# Designing an antibody against survivin

A lone tryptophan marks this site on survivin from a decapod crustacean. It sits in a loop rich in acidic residues, with a short strand and lysine-bearing helices nearby. The binder is an antibody Fv, made of heavy-chain (HC) and light-chain (LC) variable domains.

Target sequence: MTDKNIFEMSAYEKRLKSFKKWPFSSDTGMSKEKMAAAGFYFTGSKKEPDLAKCFVCLKELDGWEEDDDPWDEHKKHAPYCQFIQLNKSEDTMTFQDMYDLEMHRQCNMITKILKKKLEEFKKQAEATREVLQSLV

Starting design: VH: EVQLLESGGGLVQPGGSLRLSCAASGFDIENRDMNWVRQAPGKGLEWVSSISDFGFETYYADSLKGRFTISRDNSKNTLYLQMNSLRAEDTAVYYCAREGLKDVLIWGQGTLVTVSS VL: QSVLTQPPSASGTPGQRVTISCTGTSSNLGDDSDVSWYQQLPGTAPKLLIYGNYYRPSGVPNRFSGSKSGTSASLAISGLRSEDFADYYCGTKDFSLGRWVFGGGTRLEIK

Predicted starting complex, target first:
């Protein structure tokens, strides 16, 4: 996952096109159009064929059923998501709305990267502590 | 296929410590809410701890506050439960579980922890 | 005490139908809650049986069904078989507290 890939997913059309082997037809509540409108893009594989991720809060969800509403499930599982809290269709967003949403997206991405780096640092520090203790 | 393999259980004395591991395959644990659930011999299921996706929030059963720490190592795709100050009532099979949509848990095989003097 | 209430036991004869109840409160088993059911055969880990109140995962026979009304959920097992001897647990996630809650379990015996 790169910054370029997730930035492209800020566009509805790019999220929509990401749903290449989506298991639900367009005549269900779980259409790829409704998924993209709810902020999801496809991250699935043969092992996880219905995996989708929010471009803003980075929440990944699977286990979808034909009668689900992607927006309602997103709100239930990630009520903190700034895309959900904005609660506007993308065609009605102001420039200020889009700017604020992009700032939240970048903050969420930076926080995820920082958390990974902190985990790597803690592992290195623990390994160093074990070596120092063996020298005592 | 989604799999969860617990390890690190065993016999430990009261007051001791143990770290349980849960190796995940078939999905990335960093993007999932993960849980530990335990079952004492002959008893029901008891939720122990959760860690939210990205690890920002951790939750613990009230009876365990301060003694257990849930964590994960995303590079190894592994969930941990550090158990300190163990007591006889902590004797149980400990299950690792992944959350899915519709409030579902997908369970591992479990690892037995016995706390005995 | 378990937060969700299940009868401690149930029984039936082969071919009959049995239901197992799971009762909670509006805070843990309200309108937006999804109940899952788990089957635990003797000596094994729990296995998902029903999710989303009434969905069956692939491989679970259609004689297992779930329902939910108000703050109560039910697991129904029709056409009972001797292999249905197990403990059955309901569970749900309390999103306000970030924790899972389970019923105390129901031991189903086939007579």
């Amino acid at each position: 996952m790169t910054d370029k890939n997730i930035f492209e997913m800020s566009a509805y059309e790019k999220r929509l096109k990401s749903f290449k082997k989506w298991p639900f037809s367009s005549d269900t509540g779980m259409s790829k159009e409704k998924m993209a409108a709810a902020g999801f893009y496809f991250t699935g594989s043969k092992k996880e064929p219905d995996l989708a991720k929010c471009f803003v809060c980075l929440k990944e969800l699977d286990g979808w059923e034909e009668d689900d509403d992607p927006w309602d499930e997103h709100k239930k599982h990630a009520p903190y998501c700034q895309f959900i809290q904005l609660n506007k269709s993308e065609d009605t967003m102001t420039f200020q709305d889009m700017y604020d949403l992009e700032m939240h997206r970048q903050c969420n991405m930076i926080t995820k990267i920082l958390k990974k780096k902190l985990e790597e640092f803690k592992k290195q520090a623990e390994a160093t502590r074990e070596v120092l203790q063996s020298l005592v | 296929e989604v799999q969860l393999l617990e390890s690190g259980g065993g016999l430990v004395q009261p007051g001791g410590s143990l770290r349980l591991s849960c190796a995940a395959s078939g999905f990335d644990i960093e993007n999932r809410d993960m849980n530990w659930v335990r079952q004492a011999p002959g008893k029901g299921l008891e939720w122990v701890s959760s860690i939210s996706d990205f690890g920002f929030e951790t939750y613990y059963a009230d009876s365990l506050k301060g003694r257990f720490t849930i964590s994960r190592d995303n590079s190894k795709n592994t969930l941990y439960l550090q158990m300190n100050s163990l007591r006889a009532e902590d004797t149980a099979v400990y299950y690792c579980a992944r959350e899915g949509l519709k409030d579902v848990l997908i369970w591992g095989q479990g690892t037995l922890v016995t706390v005995s003097s | 005490q378990s937060v969700l209430t299940q009868p401690p036991s149930a029984s039936g004869t082969p071919g009959q139908r049995v239901t197992i109840s799971c009762t909670g409160t509006s805070s843990n088993l309200g309108d937006d809650s999804d109940v899952s059911w788990y089957q635990q055969l003797p000596g094994t880990a729990p296995k998902l049986l029903i999710y989303g109140n009434y969905y069956r995962p692939s491989g679970v026979p259609n004689r297992f069904s779930g329902s939910k009304s108000g703050t109560s959920a039910s697991l129904a097992i029709s056409g009972l078989r001797s292999e249905d001897f197990a403990d059955y647990y309901c569970g749900t996630k309390d999103f306000s507290l970030g924790r899972w809650v389970f019923g105390g379990g129901t031991r189903l015996e086939i007579k």

The structures and binding effects described here are computed, so they are plausible estimates rather than measurements. Antibody residues carry HC or LC and are numbered sequentially along each chain, while residues without a prefix belong to survivin. Each mutant is compared with the parent sequence, meaning the best design so far.

## Mutant 1

Problem: The starting design has no reliable placement on survivin, so its contacts are unknown. What comes of HC N31→R in CDR-H1 together with HC L101→Y in CDR-H3?

Solution: The mutant ranks worse, and both substitutions are dropped. Its position is also uncertain, leaving no contacts to explain the result.

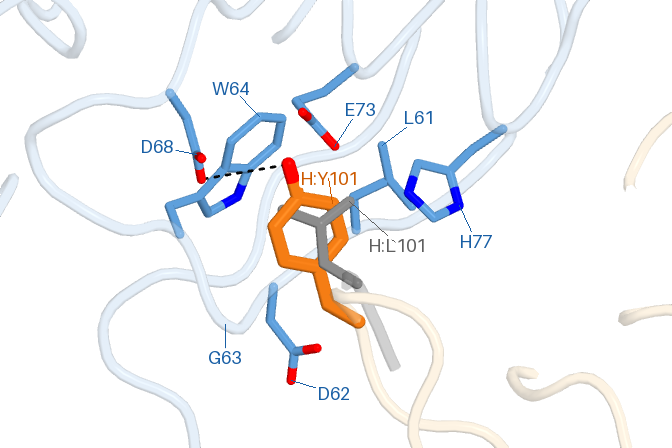
HC L101→Y is shown with survivin L61, D62, W64 and H77, with the old side chain in gray, the new one in orange and target residues in blue. Each close-up shows one of several predicted models, with close polar atoms joined by dashes; some don't hold up in repeat predictions, and the text doesn't count them.

## Mutant 2

Problem: LC F95, in CDR-L3, has no contacts that can be assigned. How does the more polar ring of LC F95→H fare?

Solution: Predicted binding is improved, and this becomes the parent sequence. The antibody now takes a definite position, with LC H95 against survivin K76 and H77. A ring that can form hydrogen bonds probably suits this polar patch better than phenylalanine does.

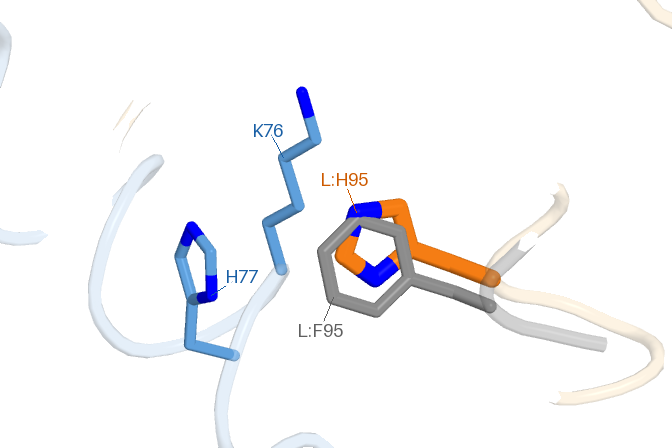
LC F95→H is shown beside survivin K76 and H77.

## Mutant 3

Problem: In CDR-H3, HC L101 nestles against L61, D62, G63, W64 and H77, while HC D103 forms a salt bridge with K76. What follows from HC L101→F and HC D103→H?

Solution: The pair is predicted to impair binding and is not kept. HC F101 retains the leucine's partners and adds E73. HC H103 rests on H77 without the bridge to K76. Elsewhere, HC D33 loses its salt bridge to K59, and HC E30 gains one to K116. Lost charge pairing or an awkwardly large ring could be responsible.

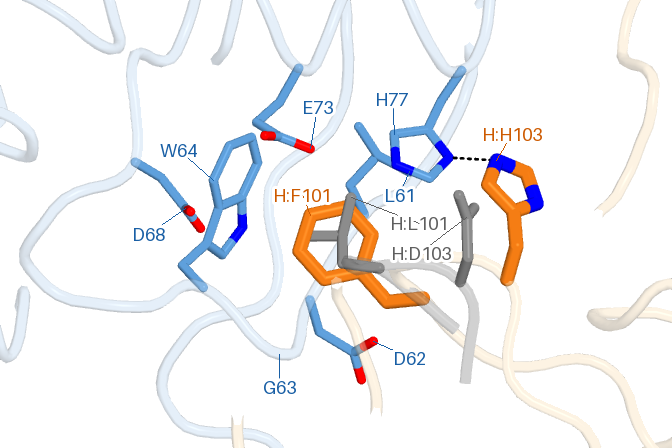
HC L101→F and HC D103→H appear with survivin L61, D62, W64, E73 and H77.

## Mutant 4

Problem: Framework residue LC Y51 touches and hydrogen-bonds to E65. LC Y55, in CDR-L2, lies against E65 and D67 and hydrogen-bonds to the latter. What do LC Y51→E and LC Y55→E do?

Solution: Predicted binding is far weaker, so the parent sequence stays. The antibody can no longer be placed reliably. Facing an acidic loop, the glutamates probably replace hydrogen bonds with repulsion.

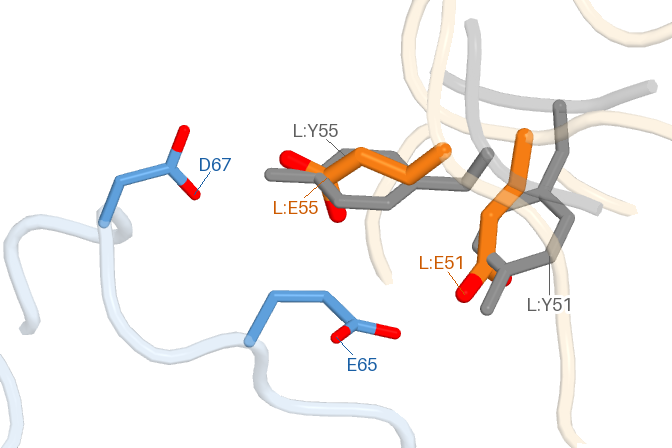
LC Y51→E and LC Y55→E are drawn with survivin E65 and D67.

## Mutant 5

Problem: HC K102, in CDR-H3, forms salt bridges with D68 and E73, and LC Y55 contacts E65 and D67. How does HC K102→L with LC Y55→T compare?

Solution: It ranks far worse and is set aside. Again, no dependable binding arrangement emerges. Leucine cannot pair with the acids, and threonine may be too short to stand in for tyrosine, but their shares of the loss cannot be separated here.

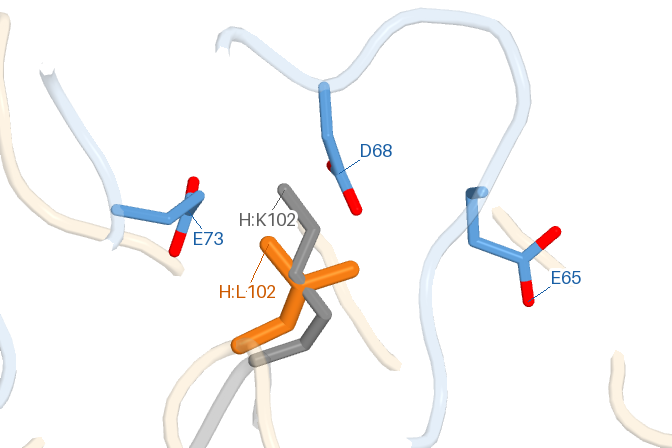
HC K102→L is shown with survivin E65, D68 and E73.

## Mutant 6

Problem: HC G55, in CDR-H2, has no consistent partner, and HC G100, in CDR-H3, only grazes H77. What happens with HC G55→L and HC G100→S?

Solution: This is a far better predicted binder, and both substitutions are carried forward. HC L55 lies against N108 and T111, and its backbone hydrogen-bonds to K115. HC S100 lightly brushes D62 and H77. In CDR-H1, HC E30 gains a salt bridge to K116, while HC N31 meets E60 and hydrogen-bonds to K112.

Leucine plausibly covers unused helix surface, and replacing either flexible glycine may steady its loop. Neither substitution can be credited alone.

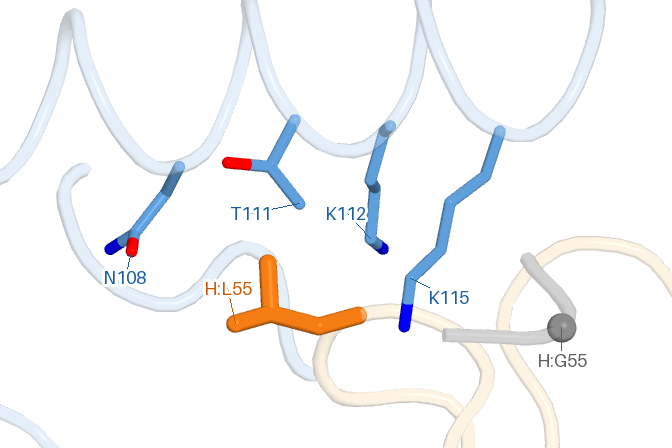
HC G55→L is shown with survivin N108, T111, K112 and K115, with the old binder superimposed on the new pose.

## Mutant 7

Problem: HC R32, in CDR-H1, forms salt bridges with E48 and D62. HC F56, in CDR-H2, lies across K112, K115 and K116. What is the effect of HC R32→Y plus HC F56→G?

Solution: Predicted binding is greatly reduced, and the pair is discarded. HC Y32 touches and hydrogen-bonds to both acids, but HC G56 makes no lasting contact. Despite some gains elsewhere, hydrogen bonds disappear between HC N31 and K112, HC L101 and D62, and LC H95 and K76. Removing the side chain that covers the lysines is a plausible cause, though this mutant does not isolate it.

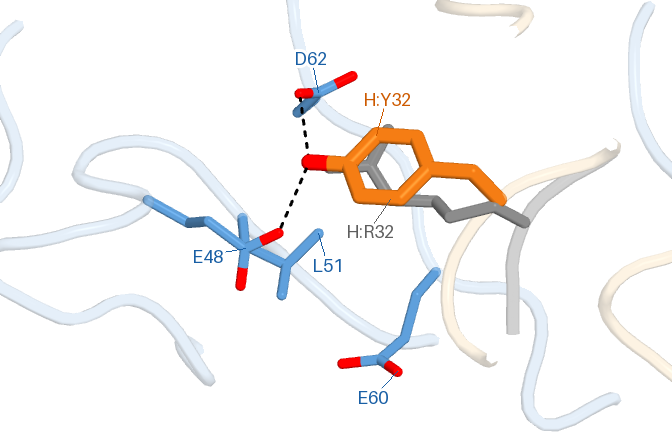
HC R32→Y appears with survivin E48, L51, E60 and D62.

## Mutant 8

Problem: HC S52, in CDR-H2, makes only glancing contact with Y80. What does HC S52→D do by itself?

Solution: The mutant is a poorer predicted binder, so the parent sequence stands. HC D52 finds no regular partner, although HC F54 now meets N108, HC E57 pairs with K115 and HC D73 reaches K123. These gains do not explain the decline.

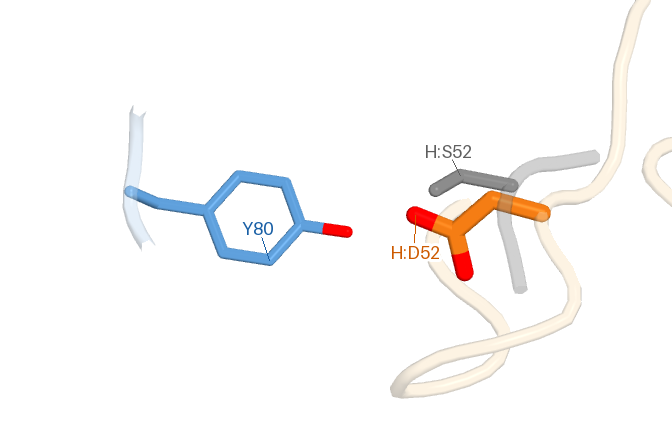
HC S52→D is shown with survivin Y80.

## Mutant 9

Problem: HC D33, in CDR-H1, forms a salt bridge with K59, while HC E57, in CDR-H2, just reaches K115. How do HC D33→W and HC E57→W fare?

Solution: Together they rank far worse, and neither is kept. HC W33 only skims K59, and HC W57 has no stable contact. HC F56 also comes away from K112, and HC L101 loses its backbone hydrogen bond to D62. The large rings probably sacrifice attraction to the lysines without finding a surface to fit.

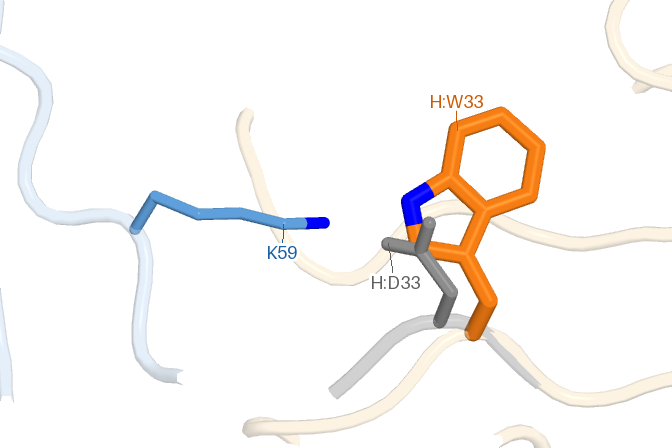
HC D33→W is drawn beside survivin K59.

## Mutant 10

Problem: In CDR-H2, HC F54 rests on C57 and Y80, and HC S52 grazes Y80. What if HC S52→D is combined with HC F54→A?

Solution: Predicted binding is stronger, and both substitutions enter the parent sequence. HC A54 sits against K59, with a hydrogen bond from its backbone to K112, while HC D52 lightly touches K59 and Y80. HC E57 gains a salt bridge to K115, though HC R98 loses one to D62.

Since HC S52→D alone ranks worse, the alanine appears to make the difference, at least alongside that aspartate. Removing the ring may let the loop settle more comfortably among the lysines.

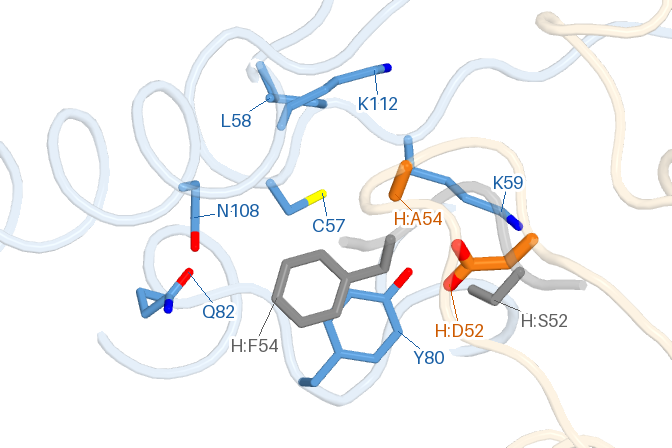
HC F54→A and HC S52→D appear with survivin C57, K59, Y80 and K112.

## Mutant 11

Problem: HC R32 pairs with E48 and D62, while HC D103 now only brushes K76 and H77. What results from HC R32→E and HC D103→Y?

Solution: Predicted binding is essentially unchanged, and the parent sequence is retained. HC E32 puts a negative charge near E48 and D62. HC Y103 lies against K76 and H77 and hydrogen-bonds to the K76 backbone, while LC H95 loses its contact with H77. The new packing may offset repulsion, or both effects may be small.

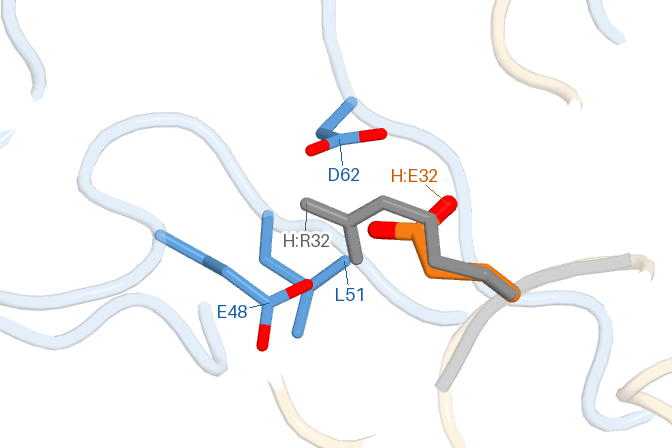
HC R32→E is shown with survivin E48, L51 and D62.

## Mutant 12

Problem: HC K102 runs alongside E65 and forms salt bridges with D68 and E73. How does HC K102→S alone affect the design?

Solution: It is predicted to impair binding severely, so the lysine stays. HC S102 hydrogen-bonds to the G63 backbone, but the salt bridges are gone, and HC L101 trades packing against D62 for E73. This acidic patch appears to favor a long, positively charged side chain, which also fits the earlier result with leucine.

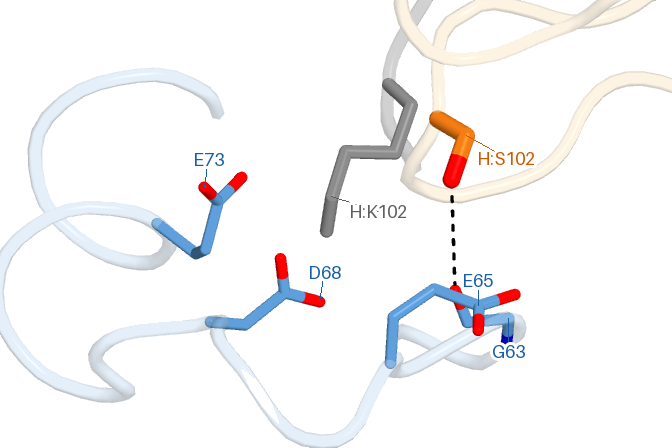
HC K102→S is drawn with survivin G63, E65, D68 and E73.

## Mutant 13

Problem: HC F27, in CDR-H1, skims K47 and E48. LC D34, in CDR-L1, forms a salt bridge with K76 but sits near the like charge of E73. What do HC F27→Q and LC D34→W bring?

Solution: The result is a far poorer predicted binder and is not carried forward. HC Q27 rests on E48, while LC W34 hardly engages E73 or K76. Contacts shift in CDR-H2 too, where HC D52 gains bonds to K59 and Y80 and HC D53 loses its hydrogen bond to E60. Losing the K76 bridge may outweigh any relief from repulsion, although the HC substitution could also contribute.

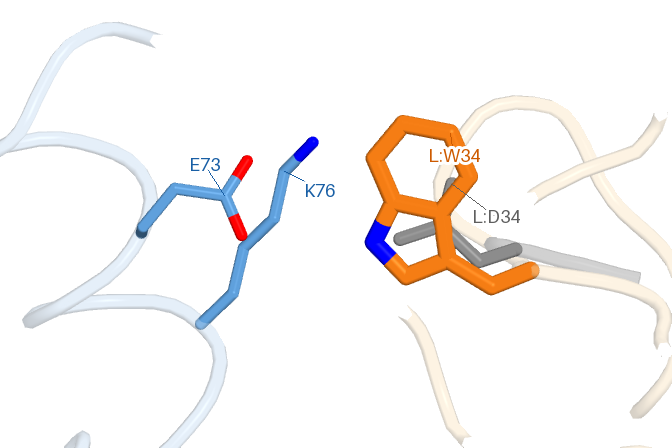
LC D34→W appears beside survivin E73 and K76.

## Mutant 14

Problem: HC L55 touches N108 and bonds through its backbone to K115, while HC K102 engages E65, D68 and E73. Where does HC L55→F with HC K102→S rank?

Solution: It ranks far worse, leaving the parent sequence in place. HC F55 keeps the leucine's contacts and adds T111, but HC S102 merely grazes G63 and H77. The serine causes a large predicted loss on its own, so it could account for this one. The phenylalanine does not rescue it.

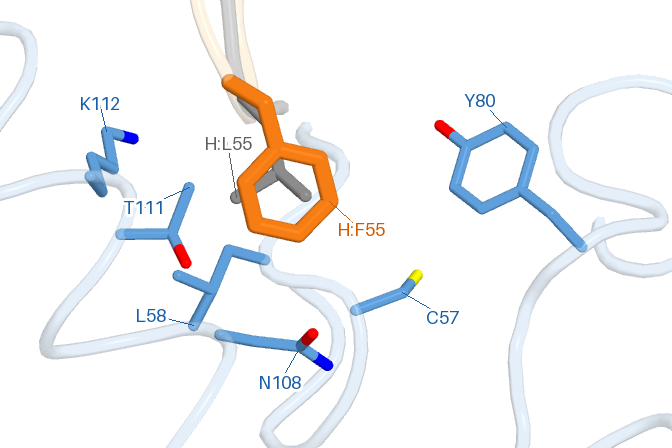
HC L55→F is shown with survivin C57, Y80, N108 and T111.

## Mutant 15

Problem: HC R32 lies against D62 and forms salt bridges with it and E48. What does HC R32→Y do alone?

Solution: The substitution is predicted to improve binding and joins the parent sequence. HC Y32 rests against both acids and hydrogen-bonds to E48, while HC R98 regains its salt bridge to D62. Tyrosine may supply packing while letting that other arginine pair with the charge. This also points toward HC F56→G as the trouble in mutant 7, although the parent sequences differ.

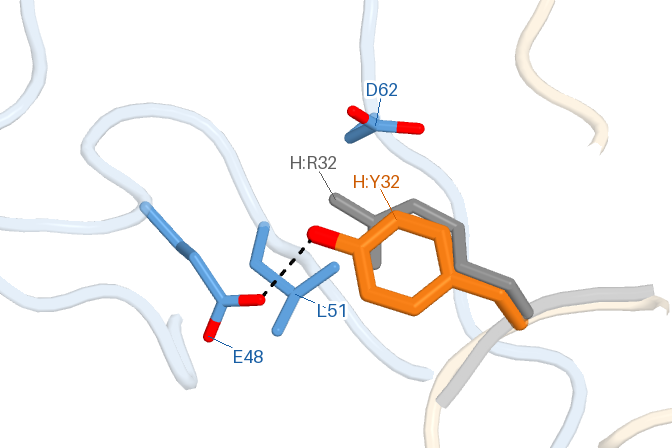
HC R32→Y is drawn with survivin E48, L51 and D62.

## Mutant 16

Problem: HC Y32 contacts E48 and D62, and HC L55 contacts N108 and K115. What comes of HC Y32→R together with HC L55→F?

Solution: Predicted binding is much weaker, and neither substitution is adopted. HC R32 recovers its salt bridges as HC R98 loses its own to D62. HC F55 touches C57, N108 and T111 but lacks the backbone bond to K115, and HC D53 and HC A54 lose packing against E60 and K59, respectively. Restoring arginine undoes the previous gain, and the bulkier ring may add to the loss by displacing CDR-H2.

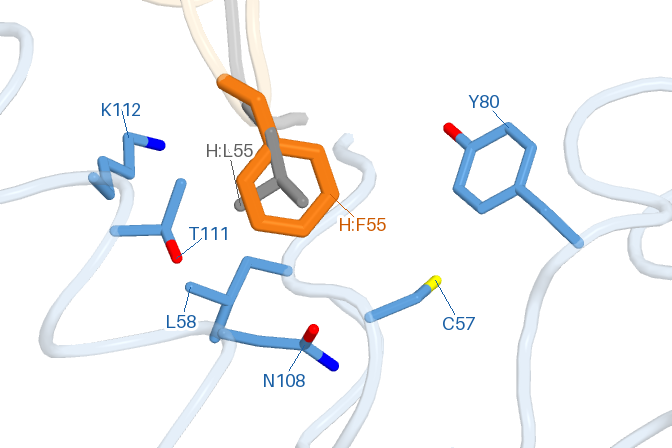
HC L55→F appears with survivin C57, L58, N108 and T111.

## Mutant 17

Problem: HC F56 spans K112, K115 and K116. How does HC F56→L compare?

Solution: It ranks about the same, and phenylalanine stays. HC L56 lies against K115 only, HC E30 loses its salt bridge to K116, and HC D52 gains a hydrogen bond to Y80. A sizeable nonpolar side chain may be enough here, even without a ring.

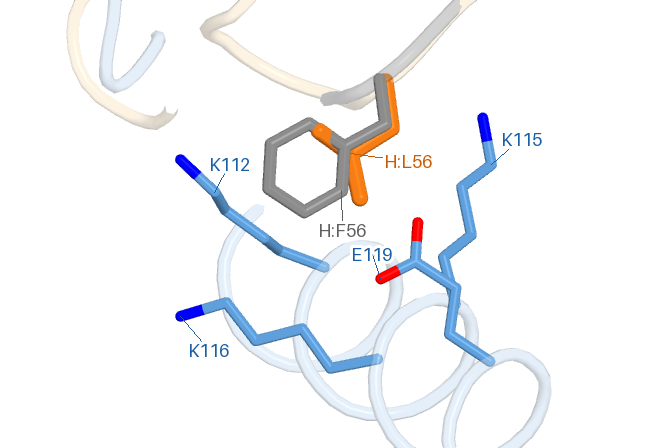
HC F56→L is shown with survivin K112, K115, K116 and E119.

## The resulting design

The best design overall is mutant 15, which ranks far better than the start and has a confidently predicted interface. It carries HC R32→Y, HC S52→D, HC F54→A, HC G55→L, HC G100→S and LC F95→H.

Final sequence: VH: EVQLLESGGGLVQPGGSLRLSCAASGFDIENYDMNWVRQAPGKGLEWVSSIDDALFETYYADSLKGRFTISRDNSKNTLYLQMNSLRAEDTAVYYCARESLKDVLIWGQGTLVTVSS VL: QSVLTQPPSASGTPGQRVTISCTGTSSNLGDDSDVSWYQQLPGTAPKLLIYGNYYRPSGVPNRFSGSKSGTSASLAISGLRSEDFADYYCGTKDHSLGRWVFGGGTRLEIK

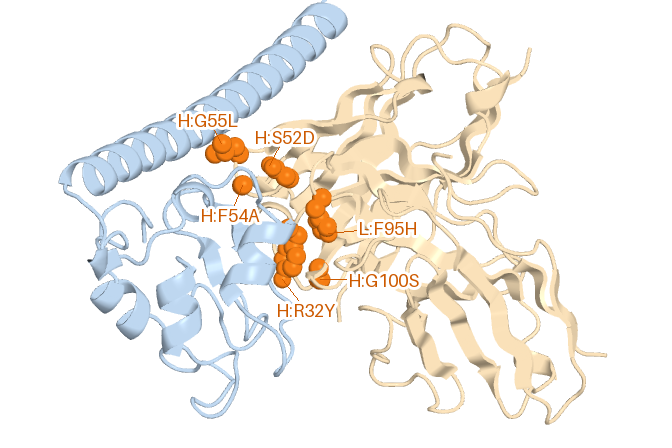
The whole complex shows survivin in pale blue and the antibody in pale orange, with side chains that differ from the start as orange spheres.

## What does survivin want from a binder?

Around the W64 loop, the predictions favor a nonpolar contact flanked by partners for the acids. HC L101 lies against L61 through W64 and H77, and its backbone bonds to that of D62. Lysine at HC 102, paired with D68 and E73, is the most clearly supported requirement. LC Y51 and LC Y55 offer hydrogen bonds to E65 and D67, and at HC 32, facing E48 and D62, tyrosine is preferred to arginine.

Near the basic residues, the favored design puts histidine at LC 95 against K76 and H77, with aspartates at LC 34 and HC 33 for K76 and K59. In CDR-H2, it combines a small alanine at HC 54 (tested with HC D52), leucine at HC 55 (introduced with HC S100) and a large nonpolar residue at HC 56, where phenylalanine and leucine rank alike.

The predictions argue against removing the charge at HC 102. With less certainty, because the substitutions come in pairs, they also disfavor acids facing E65 and D67, tryptophans in place of lysine-paired aspartates, glycine at HC 56, and aromatic rings in place of the leucines at HC 55 and HC 101.